Interviewer: The target is a putative ABC-type ATPase from Marinimicrobium: MTTSLSDSTPRPTVILLVGGNGAGKSTFYQKYLAHRQIPFLNADVLARELWPDDPEVHSYEAMRLVERSRHLALAQKRSFCFETVFSHPSKLDFIREAKRAGYAVEIYAIHLVSPELNRMRIEQRVHEGGHSVPAEKIAPRIERSLQQLVNVIPIVDQTLLIDNSYADNPFRVQARFRSDVLIDSHMASESWVKSVIETVRYNRRSRS

The starting minibinder is: MTREEILERVRRFILRLKRERGDNFYVGRPIVARYIRRILASRPDMSREEKTEIILEAMDIFFEIQSQ

Folding the sequences together gives this model.
């Protein structure tokens, strides 16, 4: 009698860290997720590992390697984490592919109080070897990211909404969803969080 | 040491890491990166472009072996 290995194997998990450039996505991984031993497939991290003297010169090569690594991980049913601004609808297609492959999908949405703060933090990151983003694209990309977020919450298994605006109180969890069901929001204080909650609730009622 | 010999050394190193680390093989990427950089540091005669091509090919080998 042979027991199926799928019955005893935990679901593979993909973790998406979403939010505008400069929001603190990589820092969040290092502080709170690295201990889970789920590899972080990040082009900036890879570039610094392979080309520590001039990583930004090799950003294109690093991006290609990350893309290949994600495809291999998906085919092998291996858990992985990556970050994205999540401003382009193509990431919804990727999420649907992961769900079809049997993955649990977890989103950590990390945002700041204003796009000006994003710009300031990006300037600091460039001095530390991070990549640059044209200033005029920062606010529109954040707006599109929030629009995509409300569309994806019903599709994924878990979503956390996290504020990272305050240096003396970083990474404040504001709300938690299981699919489109709000589990916890007692700490919710930020207007973008309240807007997401209201939109998800409205969309849920409209489906009936 | 030729380009081909470098890549063969990298392949053998990655396979050894996989045997030693088992379920934790994905953690070995920084170790592989450091190994490649040490080999290439001994070759100041190689151009930056040659070194970049070797790094890319070595990482392809790493991801291929990790997928097995």

Designer: All structures and binding effects here are computed predictions, not measurements.

Interviewer: What does Q66L do to the binder's affinity?

Designer: It raises predicted affinity greatly, making this mutant the incumbent. Position 66, in helix 3, keeps its backbone hydrogen bond to target Q76 and loses the one to R78. The gains lie elsewhere: binder D23, N24 and F25 pick up target Q76, R78 and S69, respectively, so leucine may help indirectly.

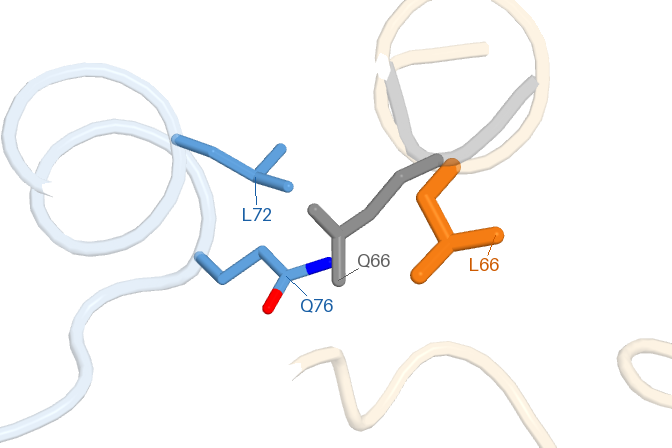
Q66L near target L72 and Q76, with the old side chain gray, the new one orange and target residues blue. These views use one predicted model apiece and draw its polar contacts as dashes; the text follows the consensus of the predictions, so the two can differ.

Interviewer: Would N24Q+F25M+I55W+F63Q hurt how it sticks?

Designer: Yes, it's predicted to hurt badly. Loop position 24 lets go of target R78, and position 25 in helix 2 leaves target L41, S69, L72 and A73. As the binder shifts, Q63 trades target R68, S69 and L72 for R78, while W55 retains the old contacts. Losing both phenylalanines plausibly costs nonpolar contact.

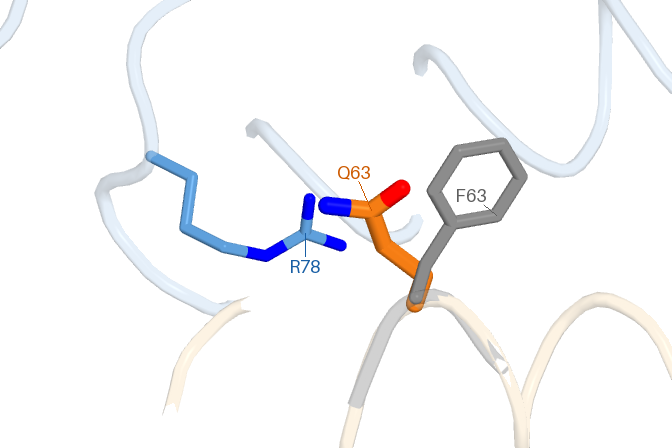
F63Q with target R78.

Interviewer: What happens to binding if we go with A33E+T52Y?

Designer: Predicted binding gets much weaker, and no reliable placement emerges. Binder A33 lies against target E49, so glutamate could bring repulsion. Tyrosine may crowd the spot where binder T52 meets target W51 and H58. Either could be responsible.

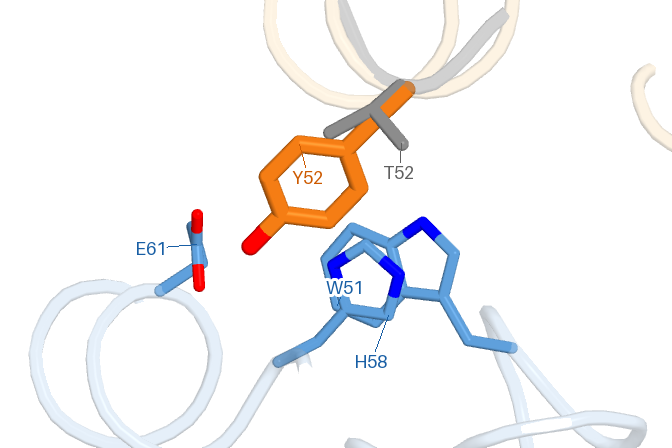
T52Y with target W51, H58 and E61.

Interviewer: Which direction does affinity move with T52D alone?

Designer: Sharply downward, in the prediction. Aspartate still touches target H58 but hydrogen-bonds to W51 instead of resting against it. Binder F25 and Y26 also lose contacts around target A73, R78 and S79, so the cost may not be local.

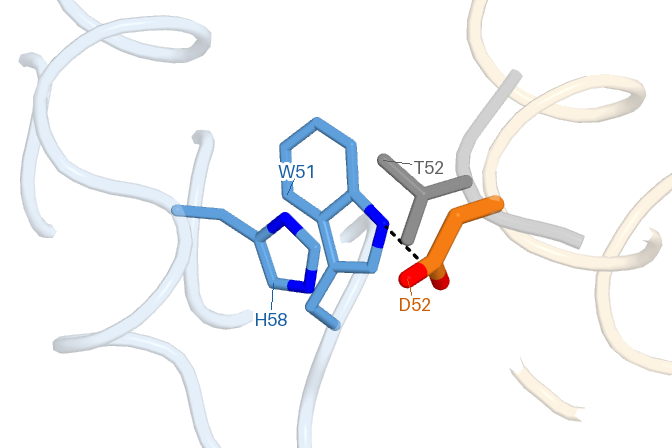
T52D with target W51 and H58.

Interviewer: What is the expected outcome of R37Q+L56S+F63D+S67A?

Designer: Probably much diminished binding. Binder position 37 loses its hydrogen bond to target E49's backbone, and S56 abandons target W51, E61 and L65. D63 gains a salt bridge to target R68, A67 remains peripheral, and the binder moves. The new charge pair apparently cannot offset the losses.

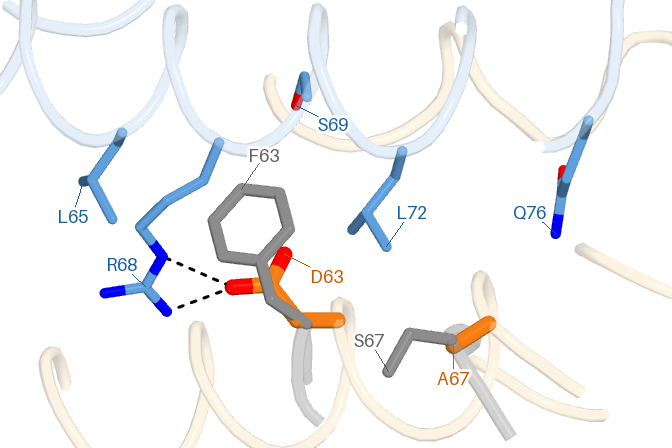
F63D and S67A with target L65, R68, S69, L72 and Q76.

Interviewer: Does F25L+R29K make a better or a worse binder?

Designer: A better one, by prediction, and it becomes the incumbent. Yet L25 gives up phenylalanine's contacts and only grazes target R78, while K29 loses target L46 and the E49 salt bridge. Binder V27 now reaches target L46 and S69, and binder D23 moves its backbone bond to target R78. Helix 2 may sit more comfortably, but the contacts don't clearly explain the gain.

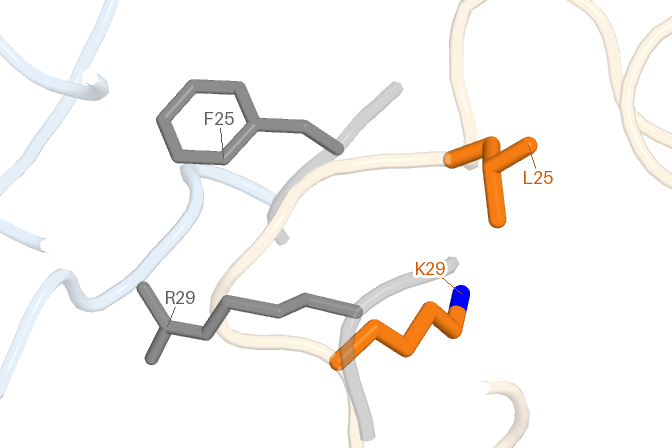
The binder's F25L and R29K swaps.

Interviewer: What does L25I+R34Q+R37K+L56F do to affinity?

Designer: It lowers predicted affinity greatly. Both replaced arginines lose salt bridges to target E49, although binder K29 forms one in the shifted complex. F56 leaves target W51 for R64, L65 and R68, and I25 merely brushes target Q37. Disturbing the grip around E49 and W51 is a plausible cause.

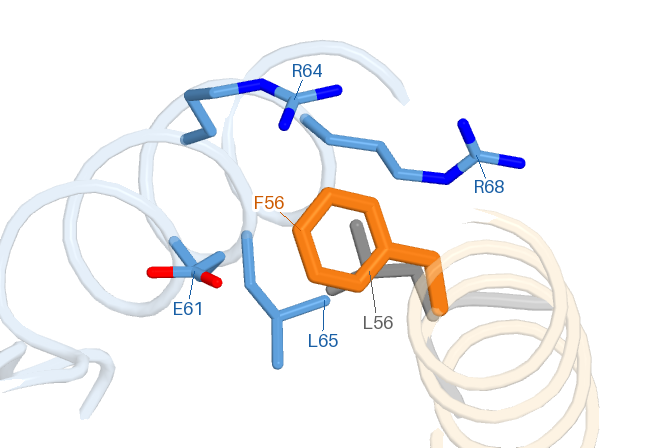
L56F with target E61, R64, L65 and R68.

Interviewer: Would Y26F+V27A+R34E+D60Y hurt binding?

Designer: Yes, heavily, the prediction says, and the binder docks differently. Position 26 leaves target P39 and L41, and position 27 leaves L46 and S69. Binder positions 34 and 60 lose their salt bridges to target E49 and R68, with Y60 ending up by target P39 and R78. Reversing a charge beside E49 looks unfavorable, but isn't isolated here.

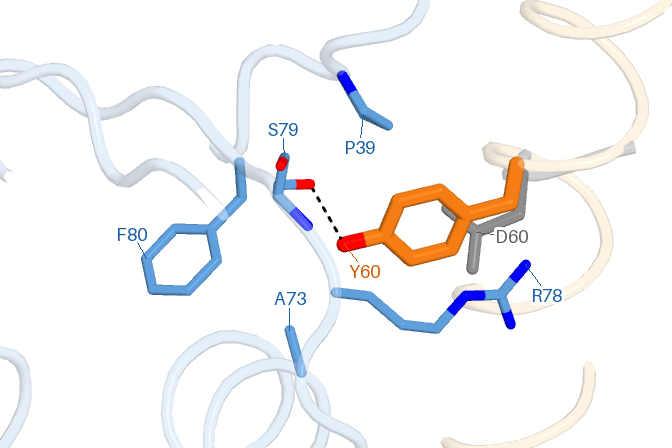
D60Y with target P39, R78 and S79.

Interviewer: What happens if we go with F63H?

Designer: Predicted binding gets weaker. Histidine keeps target L65, R68 and S69, adds L72, and hydrogen-bonds to S69 and L65's backbone. However, binder Y26 loses target L41, and binder V27 loses target L46 and S69. The new bonds may not repay the cost of burying a more polar ring.

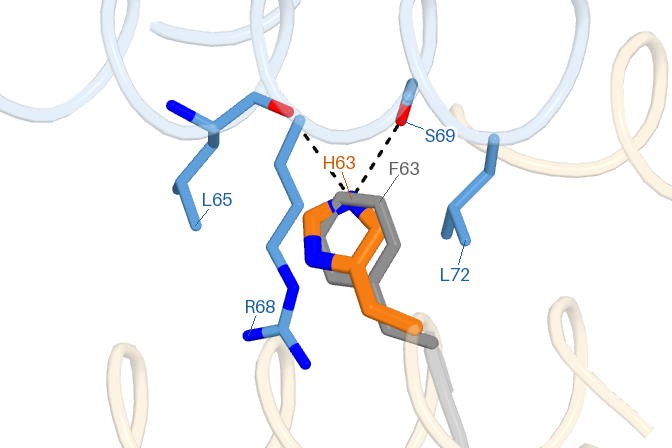
F63H with target L65, R68, S69 and L72.

Interviewer: Which way does affinity move with V27T+P30L+A33V+M59F?

Designer: Far downward, as modelled. V33 and F59 keep their predecessors' partners, but T27 loses target L46 and S69, and L30 loses target E49. Binder R34 and R37 also lose contacts with that glutamate. Replacing proline might reshape the start of helix 2, though any of these swaps could contribute.

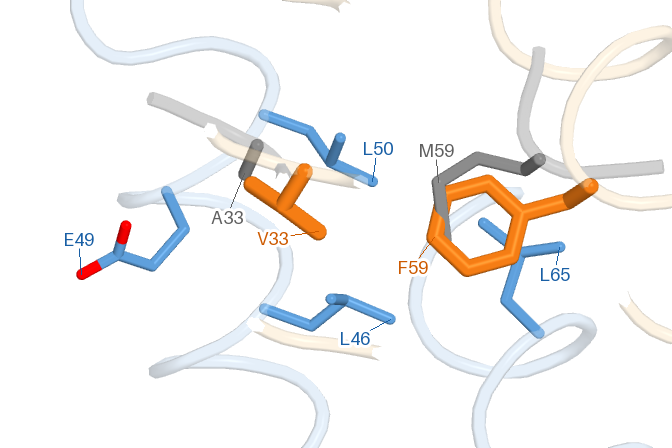
A33V and M59F with target L46, E49, L50 and L65.

Interviewer: What should we expect from E64D?

Designer: Probably unchanged binding, so the incumbent stays. Neither acid at this helix 3 position has a lasting hold on the target, and the charge is preserved.

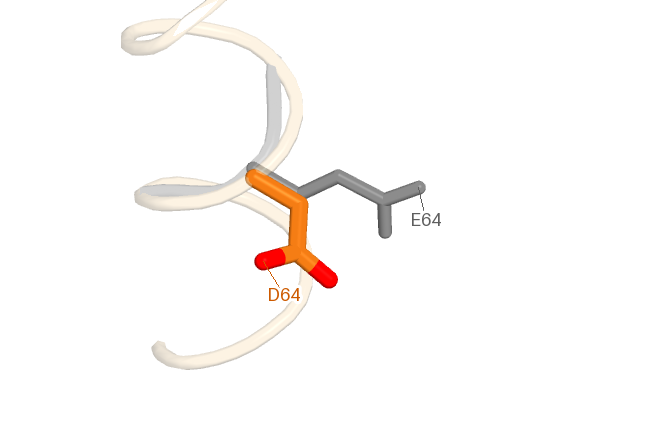
The binder's E64D swap.

Interviewer: Is the binder better or worse with L56F alone?

Designer: Much worse, by prediction. Phenylalanine touches target W51 and E61 just as leucine does, and binder R37 loses some contact with target E49. The ring may be too bulky here, though the contacts alone don't account for so large a drop.

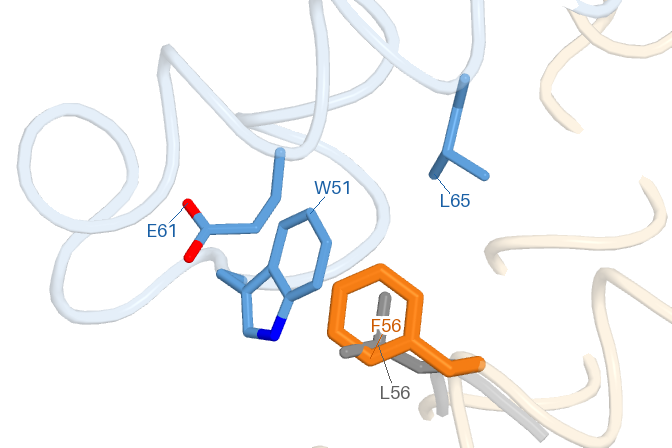
L56F with target W51, E61 and L65.

Interviewer: What does A33L do to affinity?

Designer: Nothing meaningful; predicted affinity holds steady and the incumbent remains. Leucine keeps target L50 but leaves E49. The binder slides, with its Y26 exchanging target L41 for R78 and S79, so gains and losses may cancel.

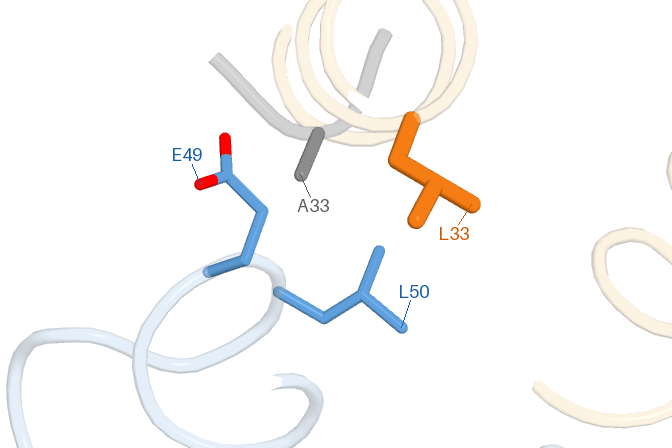
A33L with target E49 and L50.

Interviewer: Would Y26F+R48K+I55V+L56P hurt?

Designer: No, likely no real effect, and the mutant isn't kept. F26 adds target A73, R78 and F80 to P39 and L41. K48 preserves the salt bridge to target D54, V55 stays against target L50 and W51, and P56 keeps W51 but loses E61. A better fit at 26 could be masking a cost from proline in helix 3.

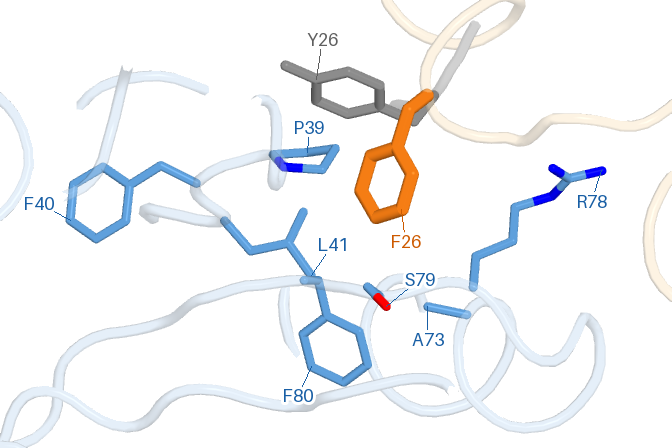
Y26F with target P39, L41, A73, R78 and F80.

Interviewer: What happens with P30L+L56I+D60G+F63W?

Designer: Predicted binding weakens drastically, with no trustworthy docking arrangement. Glycine removes the acid that pairs with target R68 and may loosen helix 3. Tryptophan may crowd target L65 and S69. The swaps at 30 and 56 alter residues touching target E49 and W51, so the blame can't be assigned.

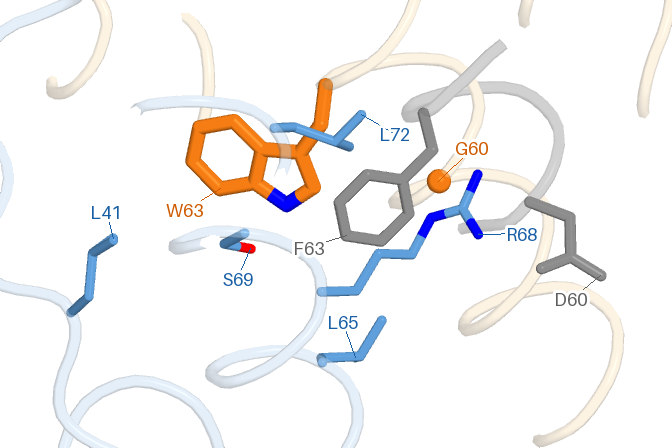
F63W and D60G with target L41, L65, R68, S69 and L72.

Interviewer: Which direction does affinity go with R3Q+L25I+Y26F+K29W?

Designer: Upward, in the prediction, and this mutant becomes the incumbent. Where leucine only grazes the target, I25 nestles against target S69, L72, A73 and Q76, bonding to Q76 through the backbone. F26 again extends to target A73, R78 and F80. W29 covers target L46, E49 and L50, which lysine doesn't hold. Position 3, in helix 1, stays off the interface. Broader nonpolar contact probably outweighs binder V27's lost contacts, but no single swap can take the credit.

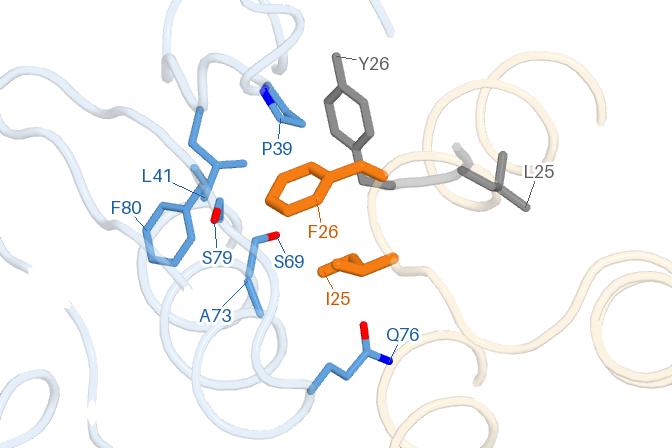
Y26F and L25I with target P39, L41, S69, A73, Q76 and F80.

Interviewer: What is the expected outcome of I25L+W29A+R48K+T52D?

Designer: Probably unchanged binding, so the incumbent stands. L25 keeps most of isoleucine's contacts, while A29 loses all of tryptophan's. K48 retains target D54 and hydrogen-bonds to H58, and D52 keeps the bond to target W51. So tryptophan seems dispensable in this combination, and T52D's earlier predicted penalty appears to depend on context.

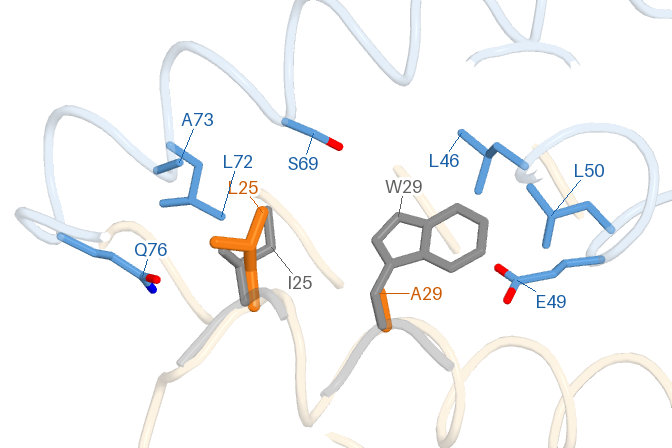
I25L and W29A with target L46, E49, L50, S69, L72, A73 and Q76.

Interviewer: Which design comes out best overall?

Designer: The one carrying R3Q+F25I+Y26F+R29W+Q66L, predicted to bind far better than the start, with a confidently modelled interface: MTQEEILERVRRFILRLKRERGDNIFVGWPIVARYIRRILASRPDMSREEKTEIILEAMDIFFEILSQ

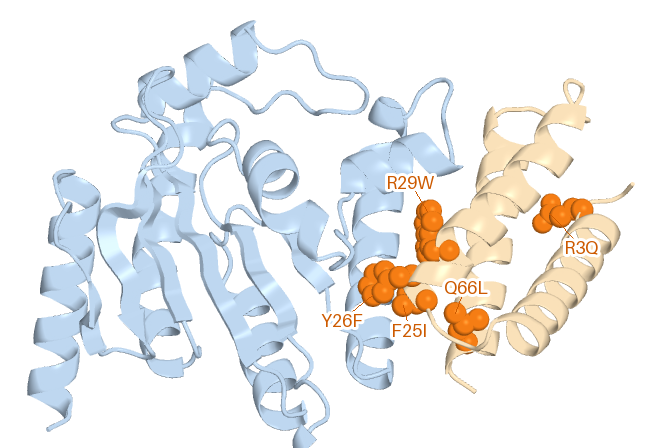
The final complex, with the target pale blue, the binder pale orange and side chains that differ from the start as orange spheres.

Interviewer: What does this target want from a binder?

Designer: The predictions favor nonpolar contact from helices 2 and 3, edged by charge pairs. On helix 2, that means isoleucine or leucine at 25 against target S69, L72 and A73, and phenylalanine at 26 against target P39, L41 and F80. Tryptophan at 29 covers target L46 and L50 but seems optional. Just before that helix, binder D23 and N24 hold target Q76 and R78.

On helix 3, they favor aliphatic side chains at 55, 56 and 59 over target L50, W51 and L65, phenylalanine at 63, and leucine at 66, which gives the clearest single-swap gain. Threonine is the safer choice at 52. Around the edge, they favor arginine at 37 beside target E49, a positive residue at 48 for target D54, and aspartate at 60 for target R68.

The clearest things to avoid are phenylalanine at 56 and histidine at 63. Acids facing target E49, other polar residues at 63 and replacing binder P30 also look risky, though they appear only alongside other swaps. Extra hydrogen bonds or contacts don't by themselves guarantee better predicted binding.